Interviewer: How does a binder grip a helical surface where small alanines and a leucine lie among charged side chains? That is the problem at this site on a NIPSNAP domain-containing protein, and we begin with a 94-residue minibinder.

Target: MTITVFIRYRIDPHQRDVFEAYAKRWLSIIPRCGGDLIGYFMPHEGTNDVAYGLISFDSLAAYERYRAILRGDAEGRANFALAEEHKLILGEERTFLRNVVAAQ

Starting binder: QNFSDREIVDALLEYAGVALVLLGAKHKADEEEIEKFIEKLKERGKEAESAEELRELLEELRGEIPKKVFEELMYILFERPEGFYKYLRRRAAQ

Folding the sequences together gives this model.
Amino acid sequence: MTITVFIRYRIDPHQRDVFEAYAKRWLSIIPRCGGDLIGYFMPHEGTNDVAYGLISFDSLAAYERYRAILRGDAEGRANFALAEEHKLILGEERTFLRNVVAAQ
Amino acid sequence: QNFSDREIVDALLEYAGVALVLLGAKHKADEEEIEKFIEKLKERGKEAESAEELRELLEELRGEIPKKVFEELMYILFERPEGFYKYLRRRAAQ
Repeated sequence: MTITVFIRYRIDPHQRDVFEAYAKRWLSIIPRCGGDLIGYFMPHEGTNDVAYGLISFDSLAAYERYRAILRGDAEGRANFALAEEHKLILGEERTFLRNVVAAQ
Repeated sequence: QNFSDREIVDALLEYAGVALVLLGAKHKADEEEIEKFIEKLKERGKEAESAEELRELLEELRGEIPKKVFEELMYILFERPEGFYKYLRRRAAQ
């Protein structure tokens, strides 16, 4: 059963460019750790402090394996550490959703 | 907790790579220029056998990235390394 992790980030609006650079690192890291990255989405108009990340997995078990691999990834660890040091993320909400699949 | 020179250098290179990406964005540096510098630092960093040697190597490369990016990088790696040492301890606890 395909699961999509919907991540809502409340970010520091004065550091949007830095958060975007942080998110760009995930574009290579997440796939190599086994995540199917749908994308990262930056604020553009209106609200200026909310971003999204969407990552799909074949199951919750696949998600758990991905998390284990990610914890061992050197660049992933450093990316998390530097985001924390720069205080880029003020809050994070993760929702685990079941994908709706078209009948074929 | 005691760390070998190799562990410290490897951790510095990991941390510096991501720091360069973020500081480059902060200071509107050319993305390709920063990525090329990261690649050079990874390759040349194999030669460094201590944090001091890595600092000296970075000083040799000072002019290859914008001054503000370089100065801030050196500051967070060597002048006020509390964030780095927190990373190093977490890295070891894996």

Designer: It has to cover the nonpolar patch while accommodating the charges around it. All structures and binding outcomes here are computed, and none is measured. Each candidate makes one or more swaps in the parent, the best binder so far, and is compared with it.

Interviewer: Binder Tyr87, in helix 5, rests against target Arg77, Ala78 and Ala81. Does Tyr87Trp weaken binding?

Designer: Yes, the predicted loss is large, and the binder can't be placed reliably. The bigger indole may not fit where tyrosine lies against the target helix.

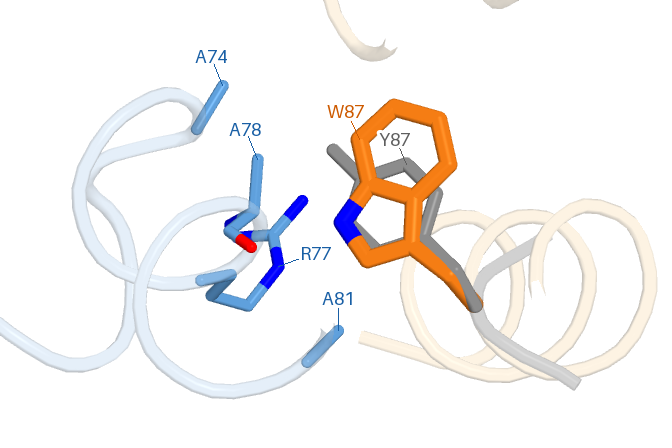
Tyr87Trp near target Arg77, Ala78 and Ala81, with the old side chain gray, the new one orange and target residues blue. Here and below, any dashes link polar atoms that lie close in one sampled model; only those that persist from model to model count as bonds in the text.

Interviewer: Binder Ala19, in helix 1, touches target Leu82, while Arg62, in binder helix 3, has no lasting target contact. Is the binder worse after Ala19Ser with Arg62Glu?

Designer: No, it is predicted to bind better and becomes the parent. Ser19 still touches Leu82. Binder Glu14 gains a salt bridge to target Arg77, and binder Tyr15 and Leu23 reach target Ala81 and His86, respectively. The interface may settle differently, but neither swap can take the credit alone.

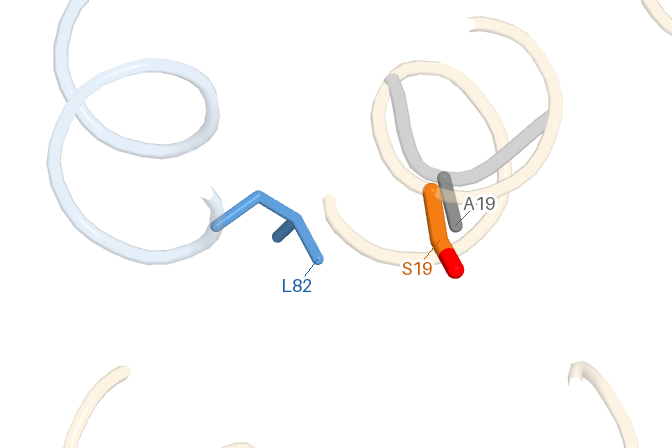
Ala19Ser beside target Leu82.

Interviewer: In this parent, Lys86 in helix 5 forms a salt bridge with target Glu84. Would you expect Lys86Gln to help engagement?

Designer: No, I expect it to hinder engagement greatly. Glutamine only grazes Glu84, and binder Tyr15 loses target Ala81. A neutral amide seems a poor substitute for the positive charge.

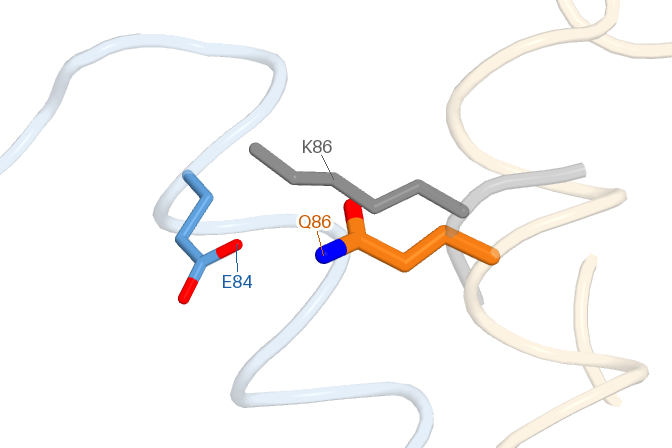
Lys86Gln beside target Glu84.

Interviewer: Binder Glu31, in helix 2, pairs with target Lys24. Is Glu31Lys a gain, a loss or a wash?

Designer: A large predicted loss, with no dependable bound structure. Reversing the charge probably turns attraction into repulsion between two lysines.

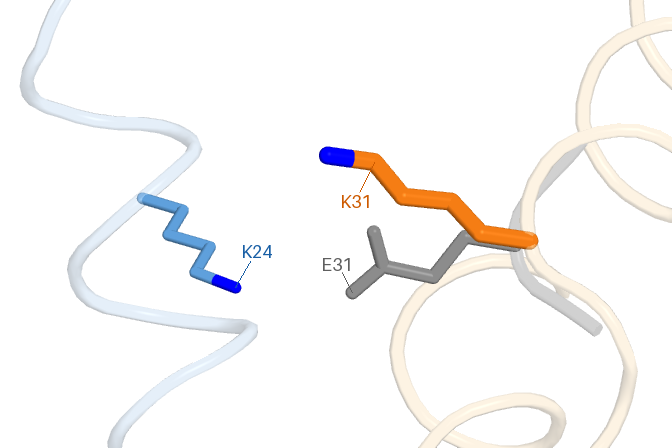
Glu31Lys beside target Lys24.

Interviewer: Back to binder Lys86 and its bridge to target Glu84. Can you tell me whether Lys86Ala improves affinity?

Designer: Predicted affinity drops sharply, and the binding arrangement becomes uncertain. Both glutamine and alanine fare badly, which points to the missing charge.

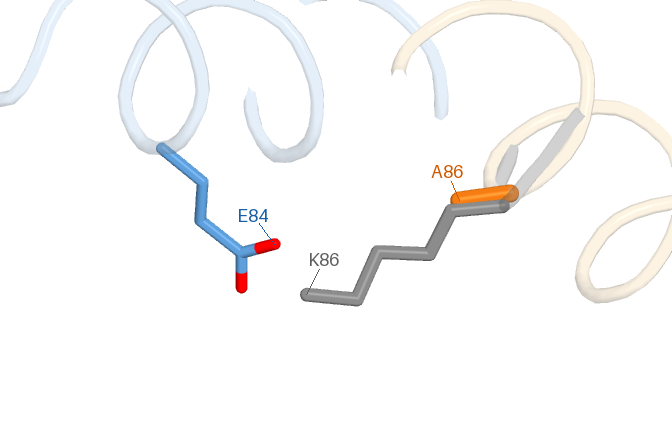
Lys86Ala beside target Glu84.

Interviewer: Binder Ile76, in helix 4, just brushes target Leu82 and Glu85. Is Ile76Trp likely to be harmful?

Designer: Yes, very harmful in the prediction. Tryptophan lies against target Glu85 and His86, but binder Tyr15 loses target Ala81, and binder Leu22 and Leu23 lose His86. The rigid, bulky ring may be awkward to accommodate even though it reaches the target.

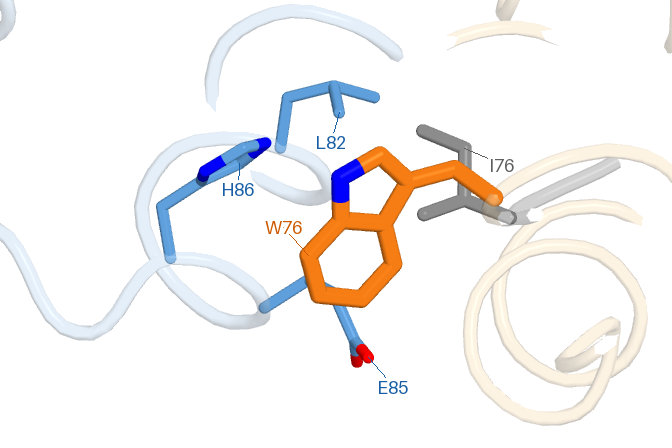
Ile76Trp with target Leu82, Glu85 and His86.

Interviewer: Binder Val21, in helix 1, leans on target Arg25. Does Val21Phe weaken binding?

Designer: No, it strengthens predicted binding, so Phe21 joins the parent. The ring spans target Ala21, Lys24 and Arg25, plausibly covering the alanine and the hydrocarbon stems of the charged residues. The contacts lost with Ile76Trp disappear here too, so their loss alone can't explain that earlier result.

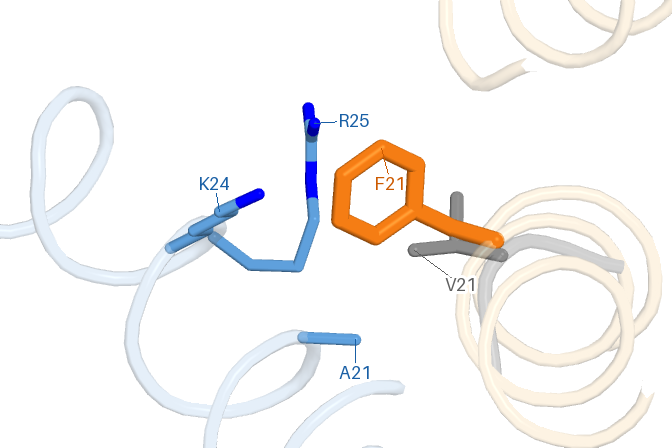
Val21Phe with target Ala21, Lys24 and Arg25.

Interviewer: In the new parent, Tyr87 still meets target Arg77, Ala78 and Ala81. Does Tyr87Trp make this version a worse binder?

Designer: Yes, it is predicted to bind far worse, again without a trustworthy placement. The same result in two parents suggests that tryptophan's shape is unsuitable here.

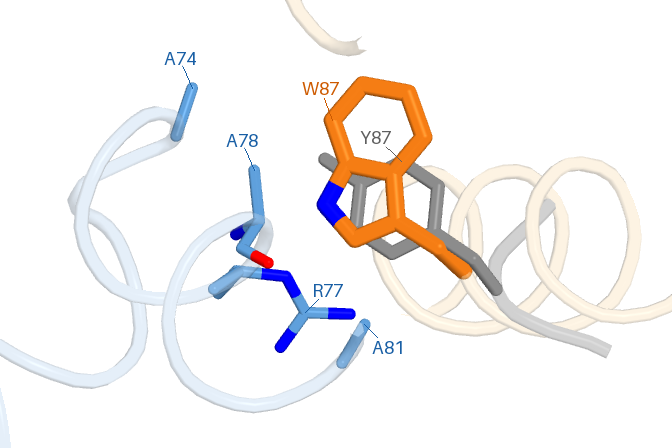
Tyr87Trp with target Ala74, Arg77, Ala78 and Ala81.

Interviewer: Binder Val18, in helix 1, nestles against target Ala78, Asn79 and Leu82. Should Val18Arg help the binder engage?

Designer: No, it is expected to hinder engagement severely, and no clear binding mode emerges. A long, charged side chain probably crowds this largely nonpolar spot and is costly to strip of water.

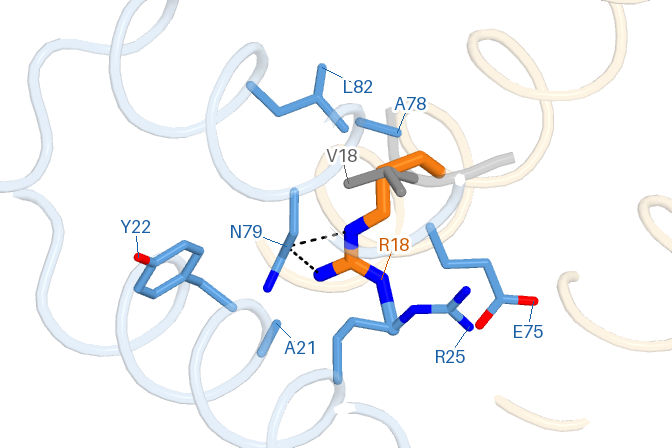
Val18Arg with surrounding target residues, including Ala78, Asn79 and Leu82.

Interviewer: Binder Arg90, in helix 5, also bridges to target Glu84. A quick check on Arg90Ile: gain, loss or wash?

Designer: A predicted loss, though milder than those at binder position 86. Isoleucine makes no persistent target contact, so the missing salt bridge is the likely cost.

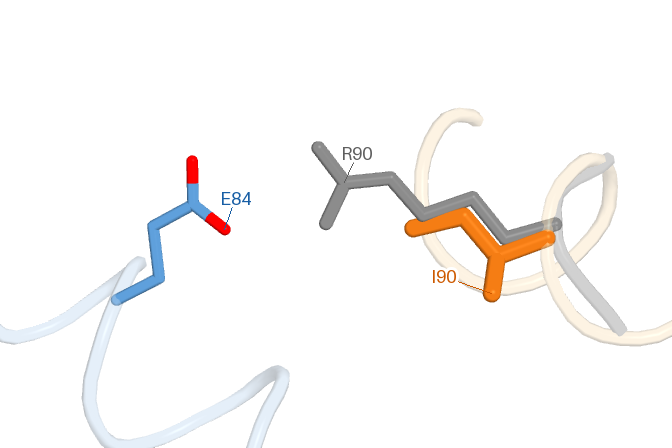
Arg90Ile beside target Glu84.

Interviewer: Binder Glu14, in helix 1, touches target Ala74 and pairs with Arg77, while binder Lys86 pairs with target Glu84. Does Glu14Met with Lys86Phe improve affinity?

Designer: No, computed affinity falls steeply, and the complex is too uncertain to read contacts from. Both swaps remove a charged partner. Losing Lys86 could be enough, so this says little about methionine.

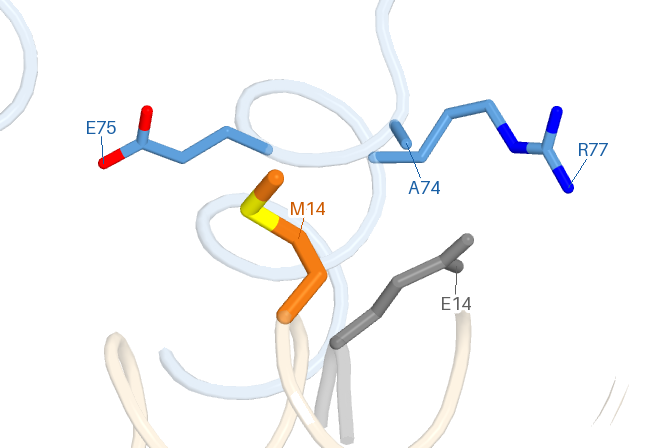
Glu14Met with target Ala74, Glu75 and Arg77.

Interviewer: Binder Ala25, in helix 1, skims target Asp17 and Ala21, and binder Glu31 bridges to target Lys24. Is Ala25Ser with Glu31Leu likely to do harm?

Designer: Yes, the predicted harm is large, with no settled placement. Losing the Glu31 bridge would fit the earlier charge reversal, but serine's share is unknown.

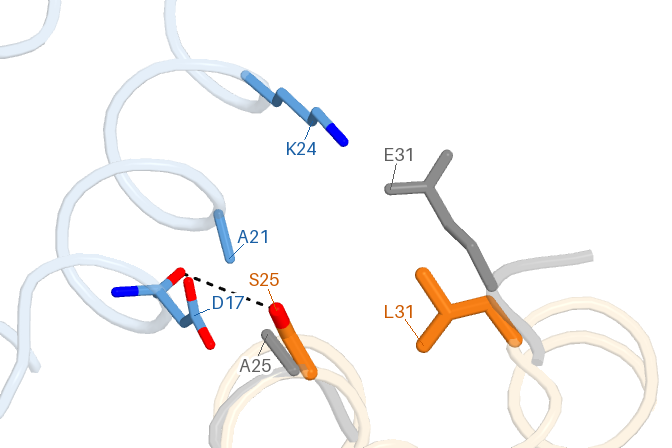
Ala25Ser and Glu31Leu with target Asp17, Ala21 and Lys24.

Interviewer: Binder Leu22, in helix 1, sits among target Val18, Ala21, Tyr22 and Leu82. Binder Glu35, in helix 2, pairs with target Arg25. Does Leu22Gln with Glu35Ala weaken binding?

Designer: Yes, modelled binding is much weaker, and the docking is unreliable. Putting an amide in a hydrophobic cluster could hurt, as could removing a salt bridge, and this candidate doesn't separate them.

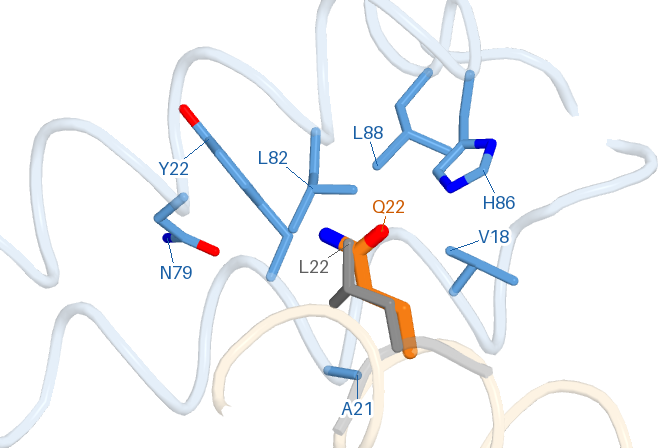
Leu22Gln among target residues including Val18, Ala21, Tyr22 and Leu82.

Interviewer: Binder Ser19 touches target Leu82, and binder Arg91, in helix 5, sits near the similarly charged target Arg77. Is the candidate with Ser19Met and Arg91Gln worse than the parent?

Designer: Yes, far worse by prediction, with no convincing bound arrangement. Removing a repulsion might be expected to help, so perhaps methionine is too large where alanine and serine fit. The glutamine could also be responsible.

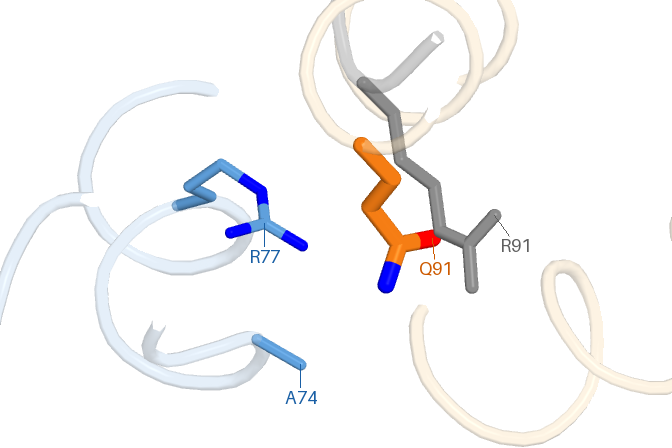
Arg91Gln with target Ala74 and Arg77.

Interviewer: Binder Ala25 lightly contacts target Asp17 and Ala21, and binder Arg90 pairs with target Glu84. Would you expect Ala25Leu with Arg90Tyr to help?

Designer: No, I expect much poorer engagement, and the binder's position is unresolved. Tyrosine can't preserve the salt bridge, and either new side chain might add crowding.

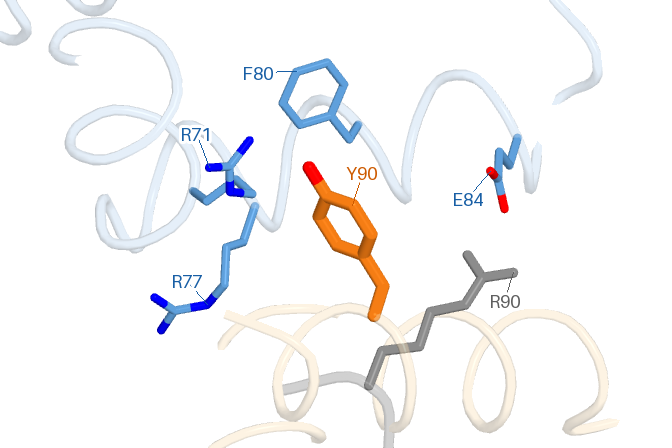
Arg90Tyr with target Arg71, Arg77, Phe80 and Glu84.

Interviewer: Take binder Glu14 alone, against target Ala74 and bridged to Arg77. Glu14Asp: gain, loss or wash?

Designer: A predicted wash, so the parent stays. The shorter aspartate loses the bridge and only brushes target Ala74 and Ala78. Meanwhile, binder Tyr87 gains a hydrogen bond to the backbone of target Ala74, and binder Arg91 is no longer close to target Arg77. Those changes may compensate.

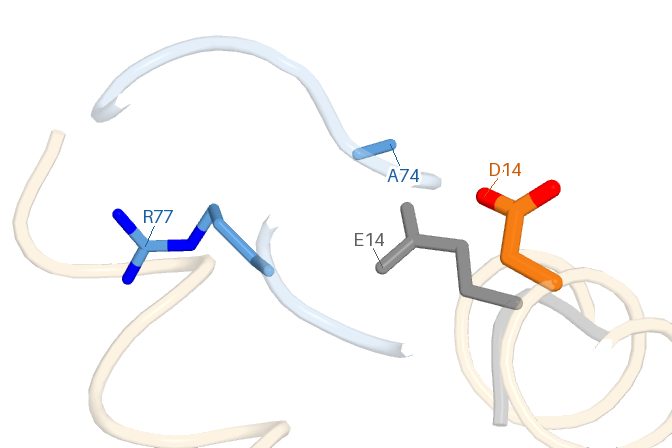
Glu14Asp with target Ala74 and Arg77.

Interviewer: Starting from that same glutamate and its bridge, tell me whether Glu14Arg improves affinity.

Designer: No, predicted affinity drops. Arginine rests on target Ala74 and Ala78, and binder Leu23 regains target His86, but binder Glu35 loses its bridge to target Arg25. Since aspartate manages without bridging to target Arg77, placing a positive charge nearby may be the greater problem.

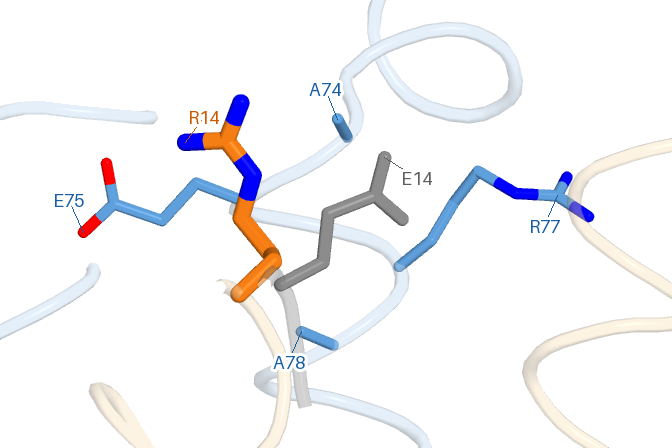
Glu14Arg with target Ala74, Glu75, Arg77 and Ala78.

Interviewer: Binder Ile76 now makes only glancing contact with target Leu82. Is Ile76Met likely to be harmful?

Designer: No, it is predicted to be highly beneficial, and it is kept. Methionine settles against target His86. Tryptophan reaches that residue too, in an earlier parent, so contact alone isn't enough. A slim, flexible chain probably gets there without straining its surroundings.

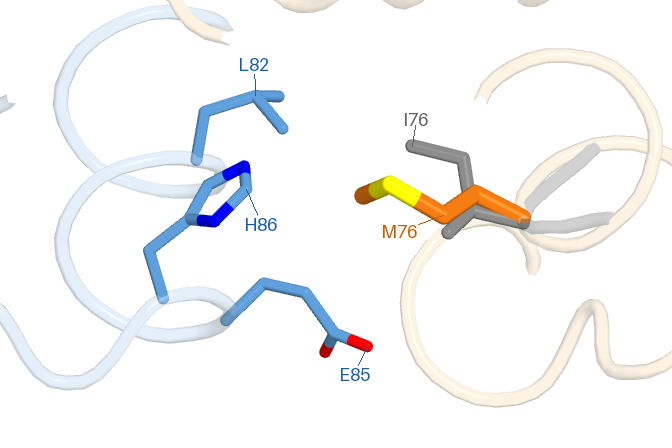
Ile76Met with target Leu82, Glu85 and His86.

Interviewer: Which design comes out best overall?

Designer: The one carrying Ala19Ser, Val21Phe, Arg62Glu and Ile76Met. It is predicted to bind far better than the starting binder, and its interface is modelled with confidence.

Final binder: QNFSDREIVDALLEYAGVSLFLLGAKHKADEEEIEKFIEKLKERGKEAESAEELRELLEELEGEIPKKVFEELMYMLFERPEGFYKYLRRRAAQ

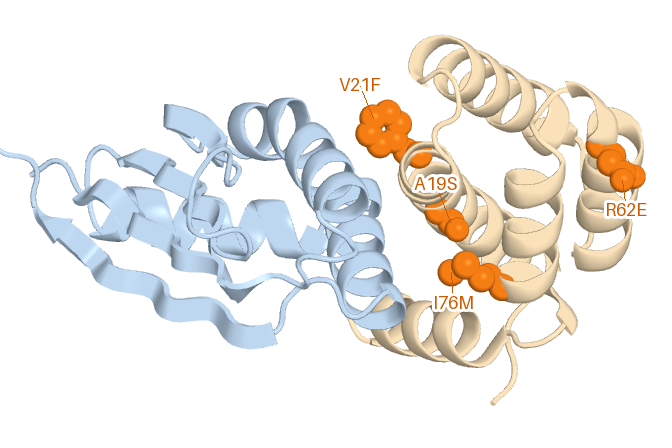
The final complex, with the target pale blue, the binder pale orange and side chains that differ from the start as orange spheres.

Interviewer: What does this target want from a binder?

Designer: The predictions favor a closely fitted nonpolar center. On binder helix 1, that means compact Val18 against target Ala78 and Leu82, and aromatic Phe21 across target Ala21, Lys24 and Arg25. Hydrophobic Leu22 and small residues at binder positions 19 and 25 also look suitable, though that evidence comes from paired swaps. Elsewhere on the binder, flexible Met76 suits target His86, and Tyr87 suits the stretch from target Arg77 to Ala81.

Around that center, they favor complementary charges: binder Lys86 and Arg90 facing target Glu84, binder Glu31 facing target Lys24, and either acidic residue at binder position 14. They argue against removing the bridges to Glu84, placing positive charges at binder positions 14, 18 or 31, and putting tryptophan at binder positions 76 or 87.